# Mutating an antibody Fv against the toxin RelE

The target is the bacterial addiction module toxin RelE: MYYFIIMRFTVEKLPQAEAEIKSLEESQQKLLSDEYTKIETQGIEFVRVKPIQKEIFEIKPNELRSLFKYKAGKIIVVGVVFVKKTQKTPKEIIKLAKKRLKEV

The starting antibody Fv is: VH: QVQLQQSGPGLVKPSQTLSLTCGISGDSVSDSDGYWNWLRQSPSRGLEWLGRTYYLDEWSNDYAVSMKSRITINPDTSRNQFSLQLNSVTPEDTAVYYCAREDPFFDDPLDADGYVWGRGTLVTVSS VL: QSVLTQPPSASGTPGQRVTISCSGSSSSIGLAVVNWYQQVPGKPPKLLIYYNDELPSGVSDRFSGSKSGTSASLAISGLQSEDEADYYCEAWDVDLDSTVFGGGTKLTVL

The two are predicted to dock like this:
């Protein structure tokens, strides 16, 4: 038998991120919900978590991006959700995430 | 085709300040999405990330916890370069020092200039 | 002492498959993607694998990466003499707020 610590995290969302999610198309909302459920039920190691800058991380899927910060107690706090229109994340989105997640 | 040119003294006495500069061609230190890193490599410690500087509305620095008390990384927009200062060096700071440009915002494996390293500068700390 | 643990050496004969392990922690490999670098003596490291298993343009698909829990692995199939190099794994460590590297693995092709 294997001893693996399942790295499941609770996904919390700032009110502004919640609003951004609700503005997406229903199919996009489902893709995000499936990704967040994977983090909560299977483990965050099954999701590609990219460090963007100190304390801010990015997850997918597809063209969808969630910018988040890790919080004590196995929590991630999603601060910004957006649709990536190019191959590169705009600096303005990173600045917004930094501002929103500053007190987390 | 970003290129990085390092310069600085190769020999520094213990207790002095190690100072290196990294010139940038093909990009702007301030007007780009680049994160400007310093790293070092020694046989005993391997590769170590020291810190970085970058511009997002203002200049910011991230320093490795082990280095915070001794390190300063500064941009120089007029000369299009960035520098490393490491105070109070000991022989344990002997290493090849690298500057590197990072752009973590690209998803694409064909990231142009996203991982560009300088050639390295050996700095020896000895009396 | 490196934060990520790699074997100091690995070897194989041409045509073989070789793997190089990278052991991390729940604060590093468990929480962030792993990158791999190849370093030929006298040159700076070169990105070989990013985001656990992605290949930059120009890197042979004989190289592959994988991640399981808090450990990662680099695999080289069809080993060739030009694969002799040092290989380093790298990840962000959330607790240290730093990029951390493995100690490196010297690969010899016999």
């Amino acid at each position: 038998m294997y001893y693996f610590i399942i790295m499941r995290f609770t996904v919390e969302k700032l009110p502004q991120a919640e609003a951004e999610i609700k503005s997406l198309e229903e199919s996009q909302q489902k893709l995000l919900s499936d990704e967040y459920t994977k983090i909560e039920t299977q483990g965050i190691e099954f999701v590609r978590v990219k460090p963007i800058q100190k304390e801010i991380f990015e997850i997918k899927p597809n063209e969808l991006r969630s910018l988040f910060k890790y919080k004590a107690g196995k929590i991630i706090v999603v601060g910004v959700v957006f649709v990536k229109k190019t191959q590169k994340t705009p600096k303005e989105i990173i600045k917004l995430a930094k501002k929103r997640l500053k007190e987390v | 085709q970003v290129q990085l040119q390092q310069s600085g003294p190769g020999l520094v006495k213990p207790s002095q300040t190690l100072s290196l500069t990294c010139g940038i061609s093909g990009d702007s230190v301030s007007d780009s999405d680049g994160y400007w890193n310093w790293l070092r490599q020694s046989p005993s410690r391997g590769l170590e990330w020291l810190g970085r500087t970058y511009y997002l509305d203002e200049w910011s620095n991230d320093y490795a916890v082990s280095m915070k008390s001794r390190i300063t990384i500064n941009p120089d927009t007029s000369r299009n370069q960035f520098s490393l200062q490491l105070n109070s060096v000991t022989p344990e700071d002997t290493a090849v020092y690298y500057c590197a440009r990072e752009d973590p915002f690209f998803d694409d494996p064909l990231d142009a200039d996203g991982y560009v390293w300088g050639r390295g500068t050996l700095v020896t700390v000895s009396s | 002492q490196s934060v990520l643990t790699q074997p100091p050496s690995a070897s194989g004969t041409p045509g073989q498959r070789v793997t190089i392990s990278c052991s991390g922690s729940s604060s590093s490999i468990g929480l962030a993607v792993v990158n791999w670098y190849q370093q030929v003596p006298g040159k700076p490291p070169k990105l070989l694998i990013y985001y656990n298993d992605e290949l930059p343009s120009g890197v042979s698909d004989r190289f592959s990466g994988s991640k399981s829990g808090t450990s990662a692995s680099l695999a080289i199939s069809g080993l060739q003499s030009e694969d002799e190099a040092d290989y380093y794994c790298e990840a962000w460590d959330v607790d240290l707020d730093s990029t951390v590297f493995g100690g490196g693995t010297k690969l010899t092709v016999l």

The site is rich in basic residues. The heavy chain meets target Lys50, Arg65, Lys84, Lys88, Lys91 and Lys95. The light chain covers target Arg48 to Pro51 and a hydrophobic patch of Met7, Phe9, Phe57 and Tyr70.

None of these antibodies has been made or assayed, so every structure and outcome is a prediction. Numbering is sequential along each chain, and the incumbent is the best design so far.

## Heavy-chain isoleucine in place of Phe106 and glutamate in place of Asp108; light-chain glutamate in place of Asp97

Q: In CDR-H3, Phe106 rests on target Gln87 and Lys88, and Asp108 on Gln87. In CDR-L3, Asp97 touches target Lys54 near the like-charged Glu55. How does this variant fare?

A: It is predicted to be advantageous and becomes the incumbent, carrying all three mutations forward. Ile106 keeps the Lys88 contact and a backbone hydrogen bond to target Lys50, while Glu108 has no steady partner. Glu97 still touches Lys54 without crowding Glu55. Less repulsion may help, but no mutation can be credited alone.

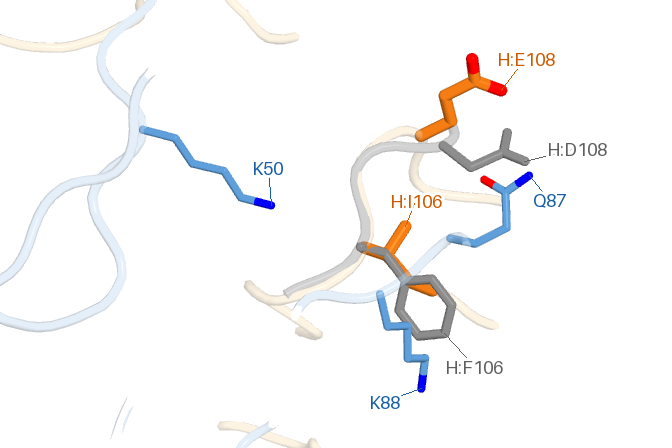
Heavy-chain isoleucine in place of Phe106 and glutamate in place of Asp108, with old side chains gray, new ones orange, and target Lys50, Gln87 and Lys88 blue. In every panel, a dashed line is a polar contact in that particular model; a bond that most other predictions lack is treated as absent in the text.

## Light-chain asparagine in place of Ser28

Q: Ser28, in CDR-L1, has no lasting contact with the target. Does changing it matter?

A: The mutation is predicted to be damaging. Asn28 makes no steady contact either, and the small shifts elsewhere offer no clear explanation.

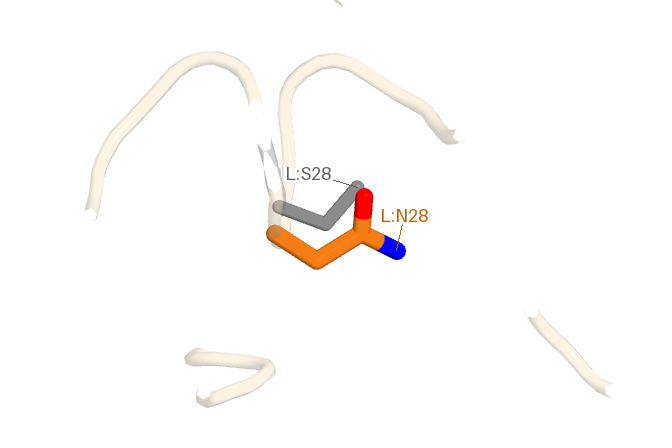
Light-chain asparagine in place of Ser28, with no target residue close enough to draw.

## Heavy-chain alanine in place of Pro104

Q: The backbone of Pro104, in CDR-H3, hydrogen-bonds to target Lys50. What does alanine do?

A: Alanine is predicted to be damaging. That bond disappears, as does the salt bridge from neighboring Asp103 to target Lys88. Proline's ring probably holds the loop in shape for both.

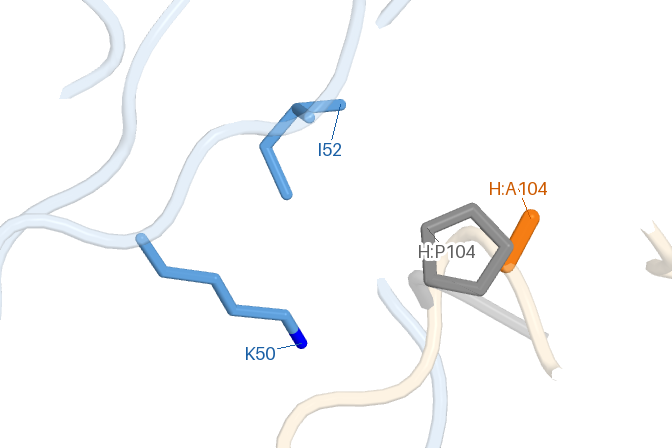
Heavy-chain alanine in place of Pro104, near target Lys50 and Ile52.

## Heavy-chain serine in place of Asp57 and tyrosine in place of Asp103; light-chain isoleucine in place of Asn52

Q: Asp57 (CDR-H2) and Asp103 (CDR-H3) form salt bridges with target Lys95 and Lys88, respectively, while Asn52 (CDR-L2) grazes target Arg48. What follows?

A: The combination is predicted to be severely damaging. The antibody adopts a different pose, with Ser57 against target Lys99 and no steady partner for Tyr103 or Ile52. Removing acids from a basic surface is a plausible cause, though the effects cannot be separated.

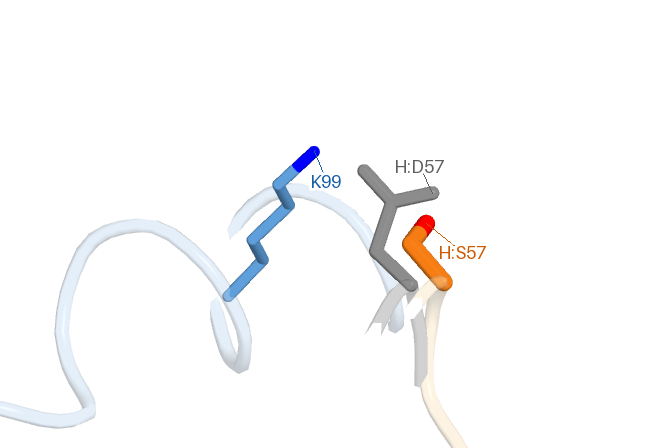
Heavy-chain serine in place of Asp57, near target Lys99, with the old binder laid onto the new pose.

## Heavy-chain asparagine in place of Tyr35 and glutamine in place of Asp103; light-chain leucine in place of Val33

Q: Tyr35 (CDR-H1) hydrogen-bonds to the backbone of target Ile52, and Asp103 pairs with target Lys88. Val33 (CDR-L1) lies against target Arg48 and Val49, bonding backbone to backbone with the latter. What is the result?

A: Together they are predicted to be highly damaging. Asn35 only brushes target Gln53, Gln103 loses the salt bridge, and Leu33 shifts onto target Val49, Lys50 and Pro51 without its backbone bond. Any of these losses could contribute.

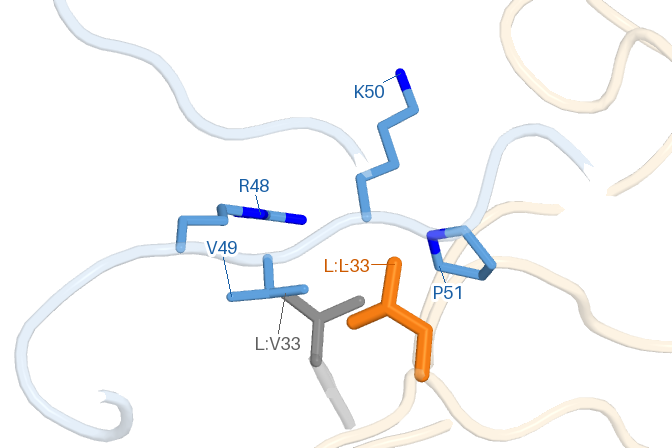
Light-chain leucine in place of Val33, beside target Arg48, Val49, Lys50 and Pro51.

## Light-chain arginine in place of Tyr51

Q: Tyr51, in CDR-L2, leans on target Lys50 and hydrogen-bonds to it. How does arginine compare?

A: This variant is predicted to be severely damaging, and no reliable binding arrangement emerges. A long, positive side chain would probably be repelled by target Arg48 and Lys50.

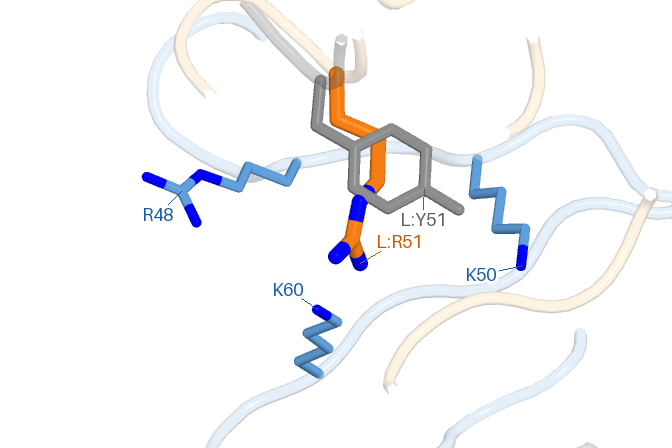
Light-chain arginine in place of Tyr51, laid onto the earlier pose near target Arg48, Lys50 and Lys60.

## Light-chain isoleucine in place of Leu31

Q: Leu31, in CDR-L1, nestles against target Met7, Phe9 and Tyr70, and its backbone bonds to Tyr70. What happens with its isomer?

A: The swap is predicted to be strongly damaging. Ile31 keeps the same contacts, so they do not explain the drop. Branching nearer the backbone may fit less comfortably.

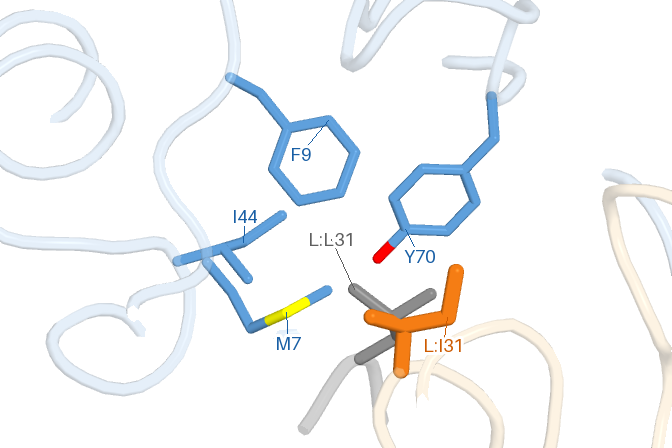
Light-chain isoleucine in place of Leu31, among target Met7, Phe9, Ile44 and Tyr70.

## Light-chain arginine in place of Val33

Q: Val33 touches target Arg48 and pairs with the backbone of Val49. What does a long, charged residue do here?

A: It is predicted to be damaging. Arg33 keeps the backbone bond but trades Arg48 for target Pro51, and heavy-chain Asp33 loses its salt bridge to target Lys91. Valine's compact shape may suit this spot better.

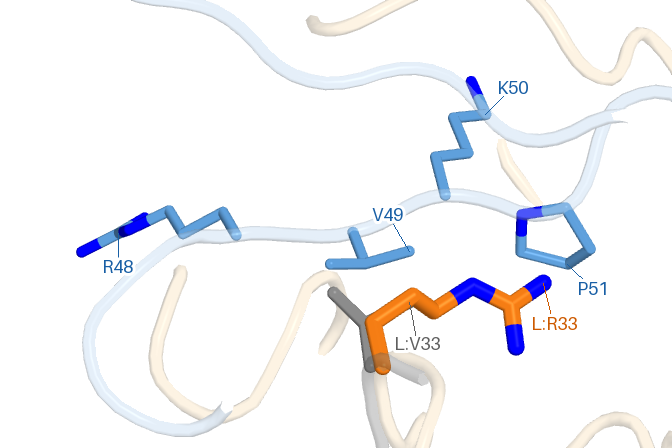
Light-chain arginine in place of Val33, beside target Arg48, Val49, Lys50 and Pro51.

## Heavy-chain serine in place of Tyr55 and isoleucine in place of Asp107; light-chain aspartate in place of Leu31

Q: Tyr55 (CDR-H2) skims target Lys91. Asp107 (CDR-H3), though near target Glu58, forms salt bridges with Arg65 and Lys84 and a backbone bond with Gln87. Leu31 sits on the hydrophobic patch. How does the trio fare?

A: It is predicted to be severely damaging, leaving no trustworthy pose. A hydrocarbon among basic residues and a charge on a hydrophobic patch both look mismatched, but neither is tested alone.

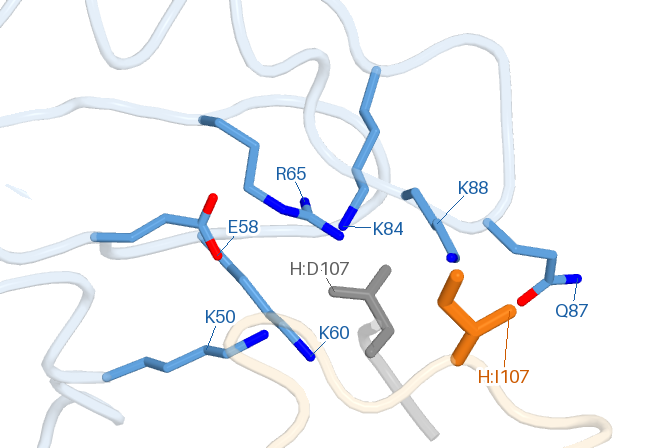
Heavy-chain isoleucine in place of Asp107, laid onto the earlier pose near target Glu58, Arg65, Lys84 and Gln87.

## Light-chain proline in place of Val33

Q: Val33 meets target Arg48 and Val49 and shares a backbone bond with Val49. How does proline behave?

A: Proline is predicted to be highly damaging. Pro33 touches target Val49 and Pro51, but the backbone bond is gone, probably because proline has no amide hydrogen to donate. Light-chain Asp53 also loses its salt bridge to Arg48.

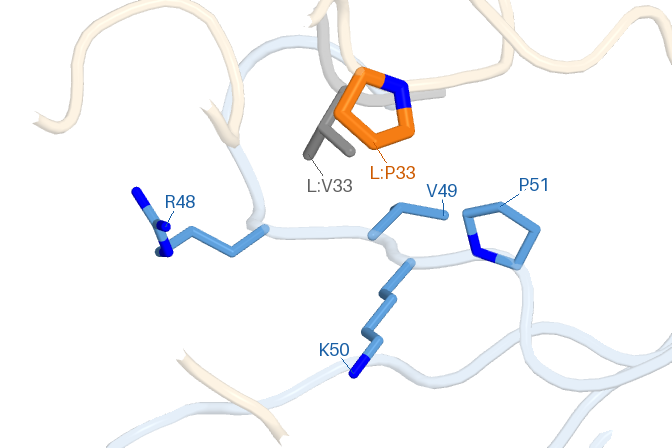
Light-chain proline in place of Val33, beside target Arg48, Val49, Lys50 and Pro51.

## Heavy-chain arginine in place of Tyr35

Q: Tyr35 hydrogen-bonds to the backbone of target Ile52. What comes of using arginine?

A: The mutation is predicted to be strongly damaging. Arg35 makes the same bond, while light-chain Trp92 loses touch with target Lys54. The contacts explain little; the missing ring or added positive charge may be responsible.

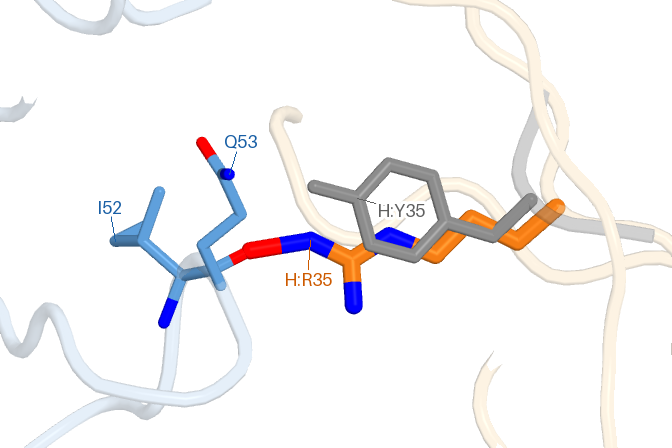
Heavy-chain arginine in place of Tyr35, near target Ile52 and Gln53.

## Heavy-chain aspartate in place of Ile106

Q: Ile106 rests on target Lys88, and its backbone bonds to target Lys50. What does an acid do here?

A: Aspartate is predicted to be tolerated, leaving the outcome about level, and the incumbent stays. Asp106 keeps both contacts and adds a hydrogen bond to target Gln87. The backbone may matter more here than the side chain.

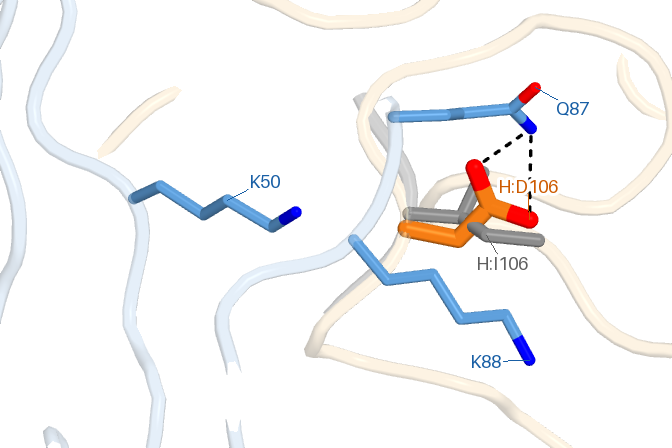
Heavy-chain aspartate in place of Ile106, near target Lys50, Gln87 and Lys88.

## Heavy-chain valine in place of Asp103

Q: Asp103 forms a salt bridge with target Lys88. How does valine fare?

A: This substitution is predicted to be damaging. Val103 merely grazes target Lys50, and heavy-chain Asp33 also loses its salt bridges to target Lys88 and Lys91. Tyrosine and glutamine likewise forfeit the Lys88 pairing, suggesting that the charge matters.

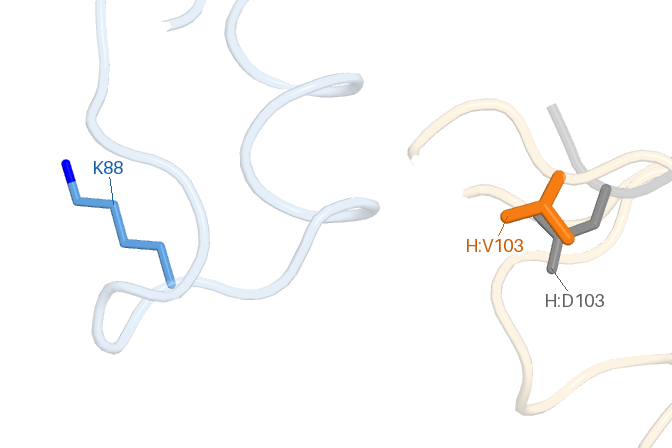
Heavy-chain valine in place of Asp103, near target Lys88.

## Heavy-chain phenylalanine in place of Tyr54 and arginine in place of Tyr55; light-chain proline in place of Val33

Q: In CDR-H2, Tyr54 and Tyr55 lightly touch target Gln53 and Lys91, respectively. Val33 holds target Arg48 and Val49. What do these changes do together?

A: They are predicted to be severely damaging. Phe54 settles against Gln53, Arg55 still skims Lys91, and Pro33 touches only target Pro51. Heavy-chain Tyr35 and Pro104 lose their hydrogen bonds. Proline alone is very costly and could account for the result.

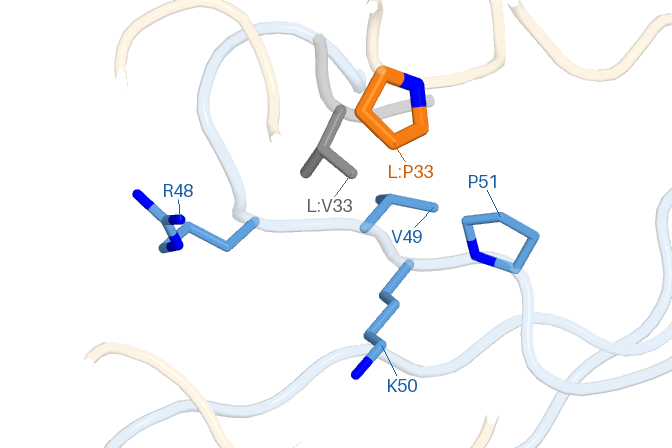
Light-chain proline in place of Val33, beside target Arg48, Val49, Lys50 and Pro51.

## Light-chain serine in place of Tyr51

Q: Tyr51 lies against target Lys50 and hydrogen-bonds to it. What does a small polar residue do?

A: Serine is predicted to be advantageous, and this variant becomes the incumbent. Ser51 gives up Lys50 and makes a hydrogen bond through its backbone to target Arg48. A small, neutral residue may let the loop settle closer, without the repulsion expected of arginine.

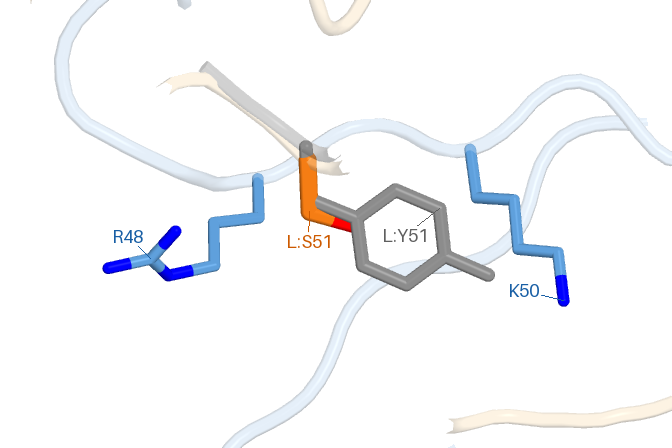
Light-chain serine in place of Tyr51, near target Arg48 and Lys50.

## The resulting design

The best design overall is: VH: QVQLQQSGPGLVKPSQTLSLTCGISGDSVSDSDGYWNWLRQSPSRGLEWLGRTYYLDEWSNDYAVSMKSRITINPDTSRNQFSLQLNSVTPEDTAVYYCAREDPFIDEPLDADGYVWGRGTLVTVSS VL: QSVLTQPPSASGTPGQRVTISCSGSSSSIGLAVVNWYQQVPGKPPKLLIYSNDELPSGVSDRFSGSKSGTSASLAISGLQSEDEADYYCEAWDVDLESTVFGGGTKLTVL

It carries heavy-chain Ile106 and Glu108 with light-chain Ser51 and Glu97. It is predicted to be far better than the start, with a confidently modelled interface.

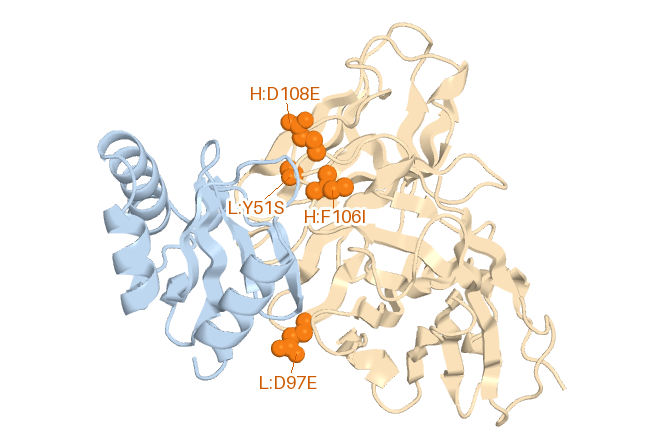
The whole final complex, with the target pale blue, the binder pale orange and side chains that differ from the start as orange spheres.

## What RelE wants from a binder

The predictions favor acids facing the target's basic residues. Heavy-chain Asp33, Asp57, Asp103 and Asp107 pair with target Arg65, Lys84, Lys88, Lys91 and Lys95, and light-chain Asp53 and Glu54 with target Arg48. Of these, only Asp103 is changed alone.

They also favor precise shapes: light-chain Leu31 on the hydrophobic patch, light-chain Val33 against target Val49, heavy-chain Tyr35 at target Ile52, and heavy-chain Pro104 in CDR-H3. Heavy-chain Phe105 and light-chain Trp92 and Val94 supply further packing, though they are never varied. Light-chain position 51 does best small and neutral, while heavy-chain position 106 accepts isoleucine or aspartate.

The predictions disfavor arginine at heavy-chain 35 and light-chain 33 or 51, proline at light-chain 33, and removing the charge at heavy-chain 103. Even mild-looking changes at light-chain 28 and 31 carry a predicted cost.